User: The target is a PqqD family protein from Armatimonadota.

Target sequence: MRTKSGFVLREVGEGTVLVPTGERVVDMNGMVILNDTAKFIWERLDGSRSAQSIAAELEETFEVTTDQASEDVTDFLAELERLGMLETEDAAD

Starting minibinder: SKKLIEELILKLYEEIAKAVMKGRKPTKEELIETIKKFLEENGIKYDEKLVKELVDRIKFMVIKGKNYYPVDLQFDLELIKKILKNKQ

This is the structural model for those sequences.
Amino acid sequence: MRTKSGFVLREVGEGTVLVPTGERVVDMNGMVILNDTAKFIWERLDGSRSAQSIAAELEETFEVTTDQASEDVTDFLAELERLGMLETEDAAD
Amino acid sequence: SKKLIEELILKLYEEIAKAVMKGRKPTKEELIETIKKFLEENGIKYDEKLVKELVDRIKFMVIKGKNYYPVDLQFDLELIKKILKNKQ
Repeated sequence: MRTKSGFVLREVGEGTVLVPTGERVVDMNGMVILNDTAKFIWERLDGSRSAQSIAAELEETFEVTTDQASEDVTDFLAELERLGMLETEDAAD
Repeated sequence: SKKLIEELILKLYEEIAKAVMKGRKPTKEELIETIKKFLEENGIKYDEKLVKELVDRIKFMVIKGKNYYPVDLQFDLELIKKILKNKQ
């Protein structure tokens, strides 16, 4: 699974925001504020990892349960899909 | 130019994000000051009436999630263009 180009993480105050860049700045109506869990997931959406693989890394790194890691990844990916920030499977795979 | 429009929108995103991270709405004064500073840094004449109109038209909605907060933002792009064309 891979994120679309044209979105970047920016550190703002003590937090992280996911913002559009380039042409997307005027076309997209918004941003996403992320905690450390969501930032970790975003950084691993590079086309080389499955949702299950990301969840396993999240579980190990944040010392959360398997169910919690899986839910966090699934919920965030569903939101990124809704916002149009994920490459479609036809384009990515 | 398109670059100035993009830079101003990103500055507004950052200012709004700072307030939301603290659990509050940005004030209109905070947004006006952000725009005024941007105009000054770029040698653009500050039109107080147009800038207040732009800020009055900014609409946003925060949807709180577990690990993320989508923030929908609407800017009047034509007002932004008008403000940015006001040379000193």

All structures and binding effects discussed here are computed predictions, and none has been measured. How does the binder fare with K66N/N67S/Y69V?

Reply: It scores below the starting design, which remains the incumbent. Binder K66 forms a salt bridge with target D72, whereas N66 only grazes target N35. Binder S67 keeps backbone bonding to N35 but lacks N67's hydrogen bond to D72, and position 69 pairs with target I33 as before. Losing hold of the acidic D72 is a plausible cost, though the swaps are not separated.

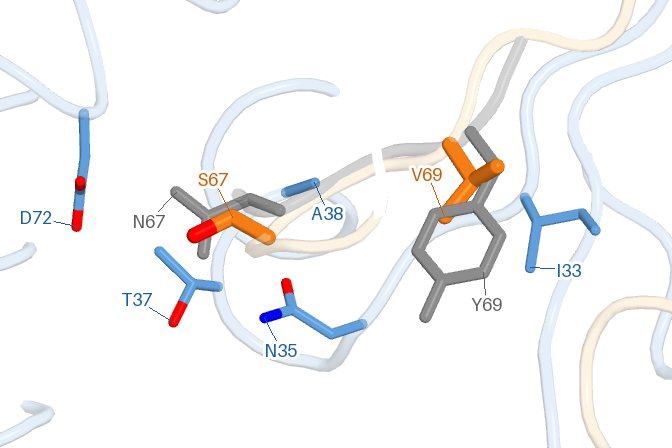
N67S and Y69V, with old side chains in gray and new ones in orange, near target I33, N35 and D72 in blue. In every panel, a dashed line is a polar contact in that particular model; only those that persist from model to model count as bonds in the text.

User: What about A17E/N67Y/V71E?

Reply: That mutant scores far below the incumbent. It has no reliable predicted placement, so its contacts are unknown. In the incumbent, binder A17 and V71 both lie against target M31, and binder N67 hydrogen-bonds to target N35 and D72. Putting carboxylates against a nonpolar surface while removing a compact polar group could explain the drop.

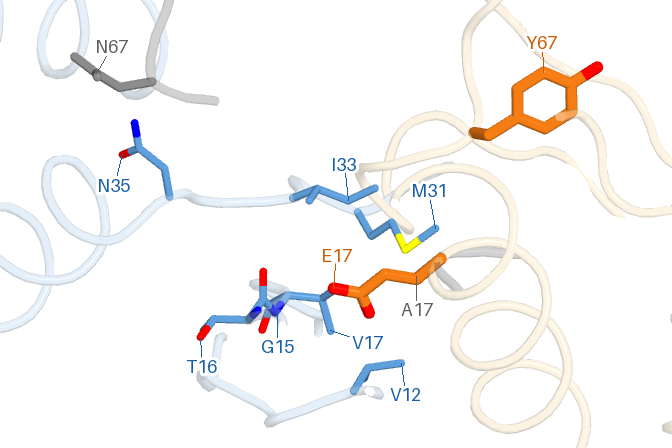
N67Y and A17E, overlaid on the earlier design's pose, near target V17, M31, I33 and N35.

User: And E6M alone?

Reply: It scores below the incumbent. In the binder's first helix, E6 touches target G22 and V25, while methionine shifts to V25 and V26. Binder L73 also loses contact with target G30. A greasier side chain beside these valines is evidently not enough to help.

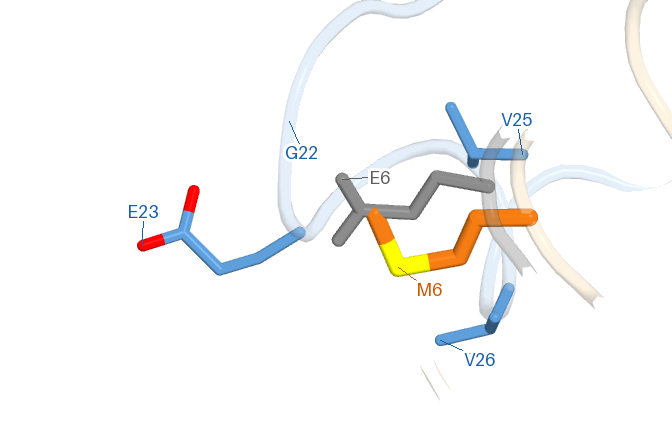
E6M beside target G22, V25 and V26.

User: How does Y13F/M21I/I63R do?

Reply: This one scores above the incumbent and replaces it. Binder I63 has no consistent partner, but arginine reaches from that loop to form a salt bridge with target E79, despite the like charge of target R82 nearby. Binder F13 gives up tyrosine's hydrogen bonds to the target backbone yet stays against P20, G30 and M31. Binder I21 keeps target G15 and I33 while losing V12, and binder K66 gains a salt bridge to target E71. Better charge pairing may drive the gain, but no swap can be credited alone.

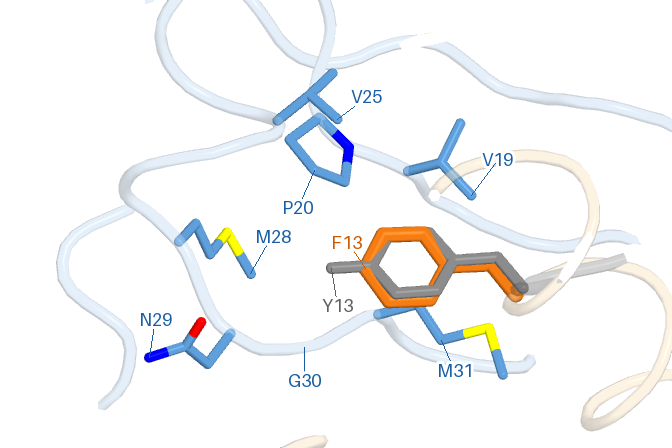
Y13F among target V19, P20, M28, G30 and M31.

User: From there, what does R63E/V71I/F75D do?

Reply: It scores far below the incumbent, and no dependable bound arrangement emerges. R63E puts a negative charge where the binder had paired with target E79, so repulsion is a reasonable guess. Binder V71 had rested on target M31 and I33, and binder F75 had brushed target N29, so those swaps may contribute too.

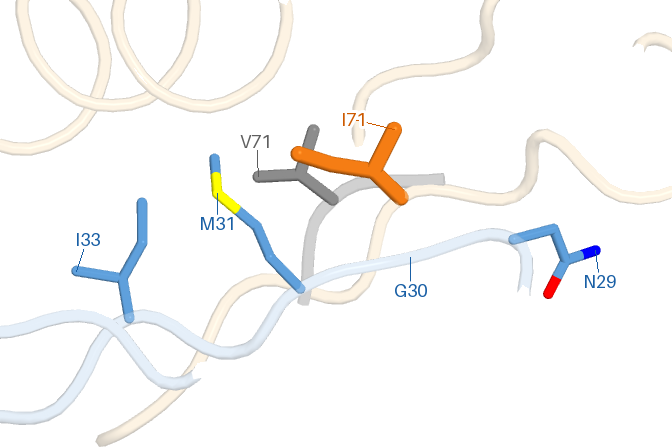
V71I near target M31 and I33.

User: What happens with E6H/I21T/R63H?

Reply: The mutant scores below the incumbent. Binder H6 gains a hydrogen bond to the backbone of target G22, and binder T21 still meets target G15 and I33. However, binder H63 lacks arginine's salt bridge to target E79, and binder N67 loses its bond to target D72. These losses along the target's acidic helix probably outweigh the gain.

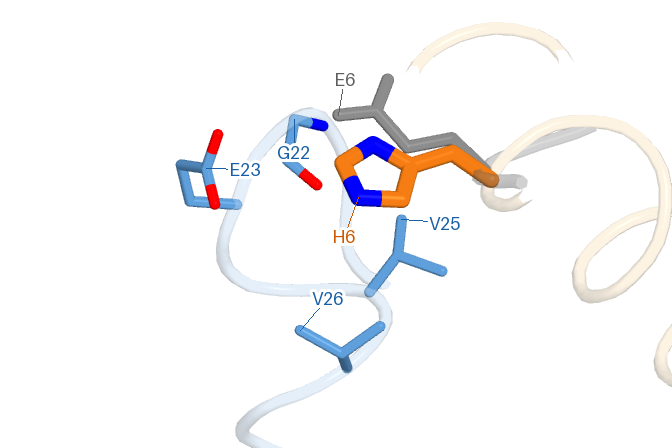
E6H beside target G22 and V25.

User: And R63L/Y68W/V71I?

Reply: That scores far below the incumbent. Binder L63 merely skims target R82, with no bridge to E79, and the bridge from binder K66 to target E71 also goes. Binder W68 covers the same patch as tyrosine but without the hydrogen bond to target D75, while binder I71 keeps valine's contacts. Lost charge pairing is again a suspect, though added bulk may matter.

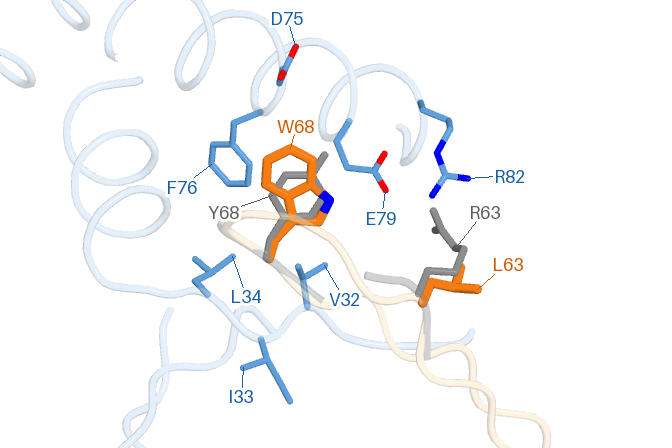
Y68W and R63L near target V32, D75, F76, E79 and R82.

User: What does Y68F do by itself?

Reply: It scores below the incumbent. Without the hydroxyl, this binder strand residue cannot hydrogen-bond to target D75. The ring still lies against target D75, F76 and E79 but leaves V32, and binder K66 loses its bridge to target E71. The cost could come from how the ring sits as well as from the missing bond.

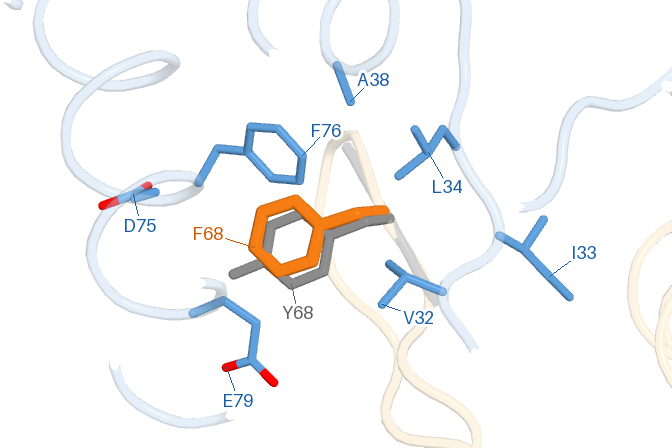
Y68F among target V32, D75, F76 and E79.

User: How about E6L/F13M/N67L?

Reply: This combination scores far below the incumbent. Binder L67 retains backbone pairing with target N35, but its side chain cannot make asparagine's hydrogen bonds to N35 and D72. Neighboring binder Y68 loses its hold on target D75. Binder M13 no longer touches target G30, while binder L6 keeps glutamate's partners. A nonpolar side chain in the polar site around position 67 is one likely problem.

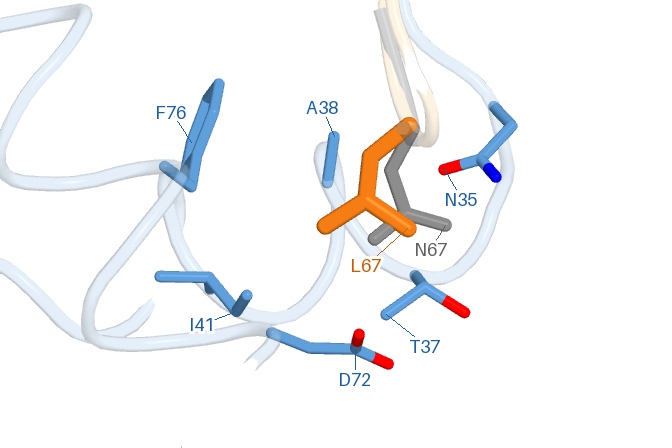
N67L near target N35, T37 and D72.

User: What comes of E6S/N67L/V71Q?

Reply: It also scores far below the incumbent, with a placement too uncertain to read contacts from. Leucine again removes the amide of binder N67, and Q71 brings a polar group to where valine met target M31 and I33. Either mismatch could matter, and the part played by E6S is unknown.

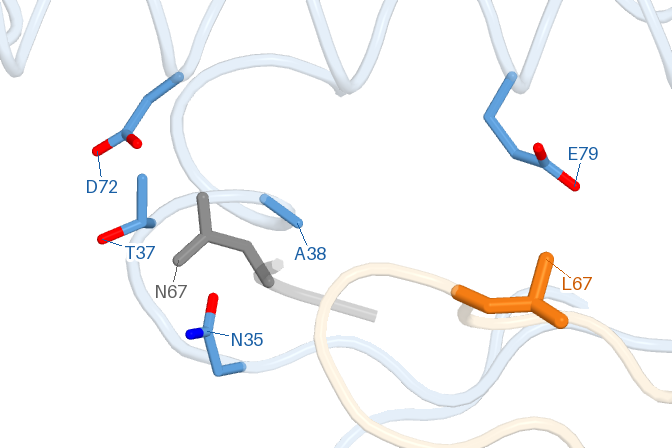
N67L, overlaid on the earlier design's pose, near target N35, T37 and D72.

User: And K66R?

Reply: It scores about level with the incumbent, so lysine stays. Either side chain in this binder loop forms salt bridges with target E71 and D72 and touches D75. The positive charge seems to matter more than which group carries it.

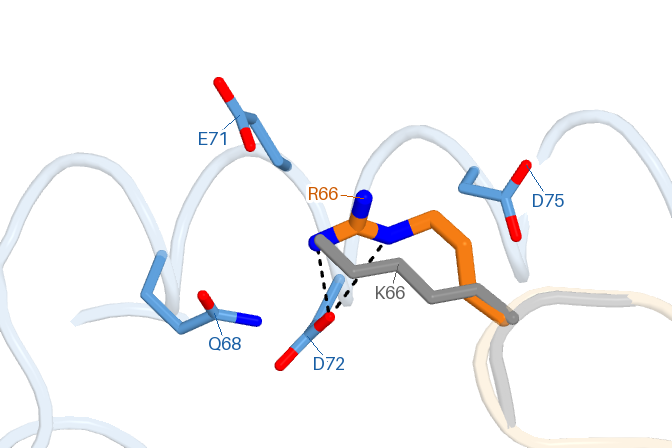
K66R beside target E71, D72 and D75.

User: What about Y68H?

Reply: The mutant scores roughly the same as the incumbent, and tyrosine is kept. Histidine lacks the hydrogen bond to target D75 but still covers V32, D75, F76 and E79, suggesting that this bond is dispensable. The adjacent binder loop trades contacts: K66 loses its bridge to target D72 and gains a backbone hydrogen bond to D75, while binder N67 moves a hydrogen bond from target N35 to T37.

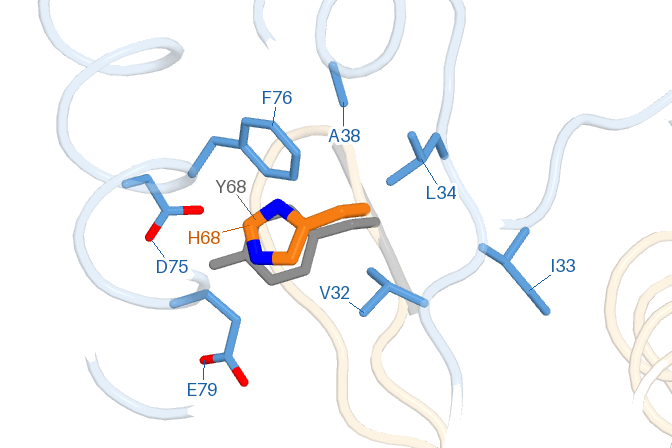
Y68H among target V32, D75, F76 and E79.

User: How does E6F/F13H/Y69N compare?

Reply: It scores on a par with the incumbent and is not adopted. Binder F6 adds target E23 and V26 to its neighbors, while binder H13 loses target P20 and binder L10 loses target V25. Binder N69 preserves the backbone bond to target I33. Gains and losses may simply cancel.

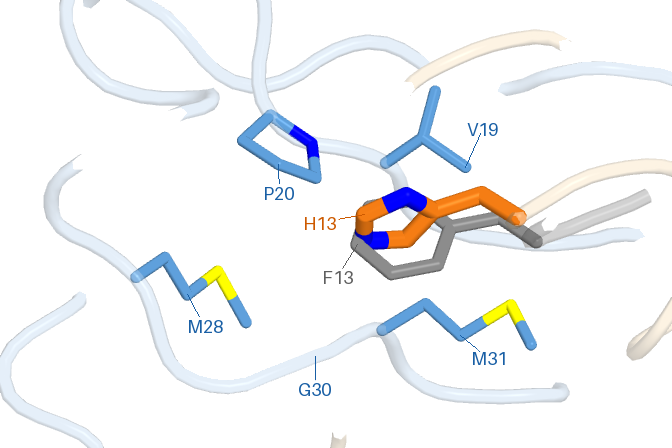
F13H near target P20, G30 and M31.

User: And I9V?

Reply: It scores about even, so I9 stays. Both side chains reach target V25 from the binder's first helix, and isoleucine's extra carbon appears to add little.

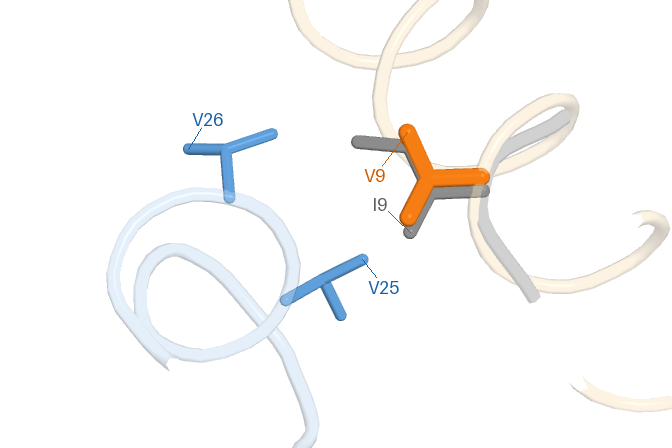
I9V beside target V25 and V26.

User: What does Y68N do?

Reply: This swap scores far below the incumbent. Asparagine touches target V32 and F76 but loses D75 and E79, and binder N67 gives up side-chain contacts with target N35 and T37. Since polar histidine is tolerated here, the trouble is probably a side chain too small to span the patch.

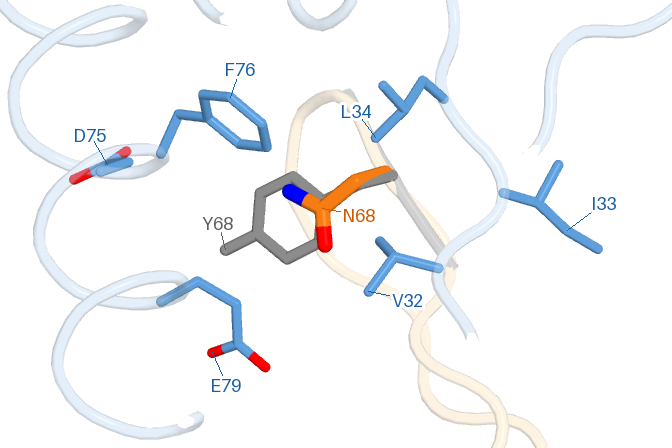
Y68N among target V32, D75, F76 and E79.

User: How about E6L/I9F/L10M?

Reply: Together they score below the incumbent. Binder L6 loses target G22, binder F9 touches only target V25 as isoleucine did, and binder M10 exchanges V25 for target R10 while keeping V19. Binder F13 also loses target G30. The reshaped helix face may fit less snugly, although the responsible swap is unclear.

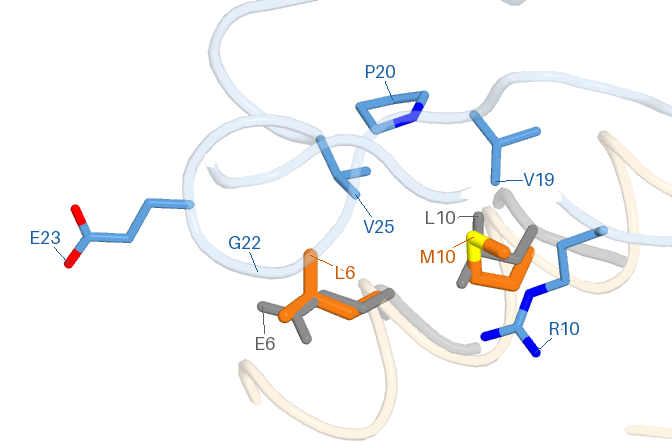
L10M and E6L near target R10, V19, G22 and V25.

User: What happens with Y69I?

Reply: It scores above the incumbent and is carried forward. The backbone bond from binder position 69 to target I33 is unchanged. Farther along the strand, binder L73 gains contact with target G30 and M31, while binder V71 loses target I33. Branched isoleucine suits a strand and may steady it, though the similar valine appeared in a losing combination. The contacts alone do not explain the gain.

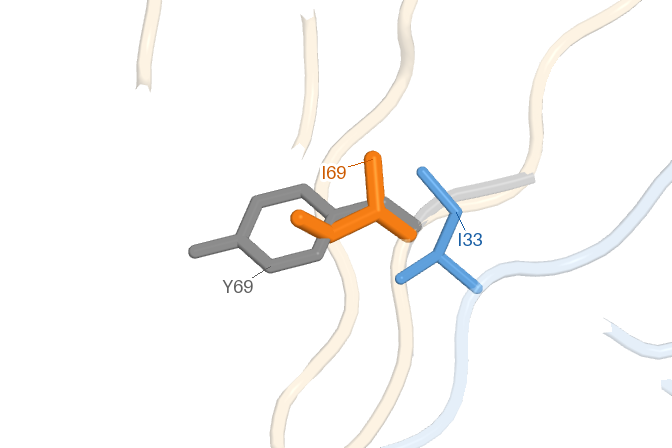
Y69I beside target I33.

User: And K2N/E6Q/F75Y?

Reply: The mutant scores above the incumbent and takes its place. Binder Q6 stays against target G22 and V25 and adds a hydrogen bond to the G22 backbone. Binder F75 has no lasting contact, whereas tyrosine touches and hydrogen-bonds to target N29. Binder F13 exchanges target V19 for N29, and binder L73 loses target G30 and M31. Binder position 2 has no regular partner either way. The new hydrogen-bond donors plausibly help, but neither is tested alone.

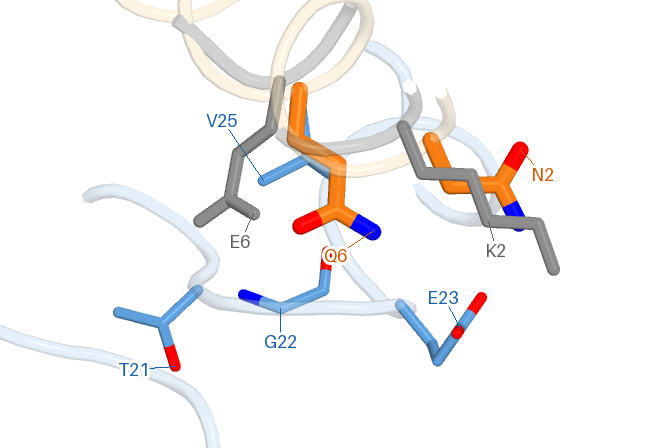
E6Q and K2N, shown with target G22, E23 and V25.

User: Which design is best overall, and what does this target want from a binder?

Reply: The best carries K2N/E6Q/Y13F/M21I/I63R/Y69I/F75Y. It scores far above the starting design, and its interface is predicted with confidence.

Final sequence: SNKLIQELILKLFEEIAKAVIKGRKPTKEELIETIKKFLEENGIKYDEKLVKELVDRIKFMVRKGKNYIPVDLQYDLELIKKILKNKQ

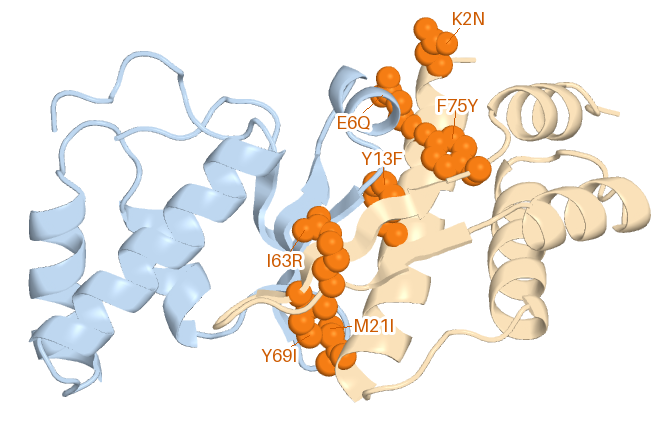
The whole final complex, with the target in pale blue, the binder in pale orange and side chains that differ from the start as orange spheres.

The predictions favor a binder whose backbone at positions 67, 69, 71 and 73 pairs with target N35, I33, M31 and N29, with isoleucine at 69. Valine is the safest choice at 71, although its replacements appear only alongside other swaps. The binder's first helix supplies nonpolar side chains at 9, 10, 13, 16, 17, 20 and 21 to cover the surface around target V19, V25, M31 and I33.

Facing the target's acidic helix, they favor arginine at binder position 63, lysine or arginine at 66, asparagine at 67, and tyrosine or histidine at 68. At the edges, binder Q6 and Y75 offer hydrogen bonds to target G22 and N29. Support for R63, N67, Q6 and Y75 comes from combined swaps only.

The predictions argue directly against asparagine or phenylalanine at binder position 68 and methionine at 6. More tentatively, they disfavor removing the positive charge at 63 or 66, making 67 hydrophobic, or placing charged or polar side chains at 17 and 71 against the target's nonpolar strand.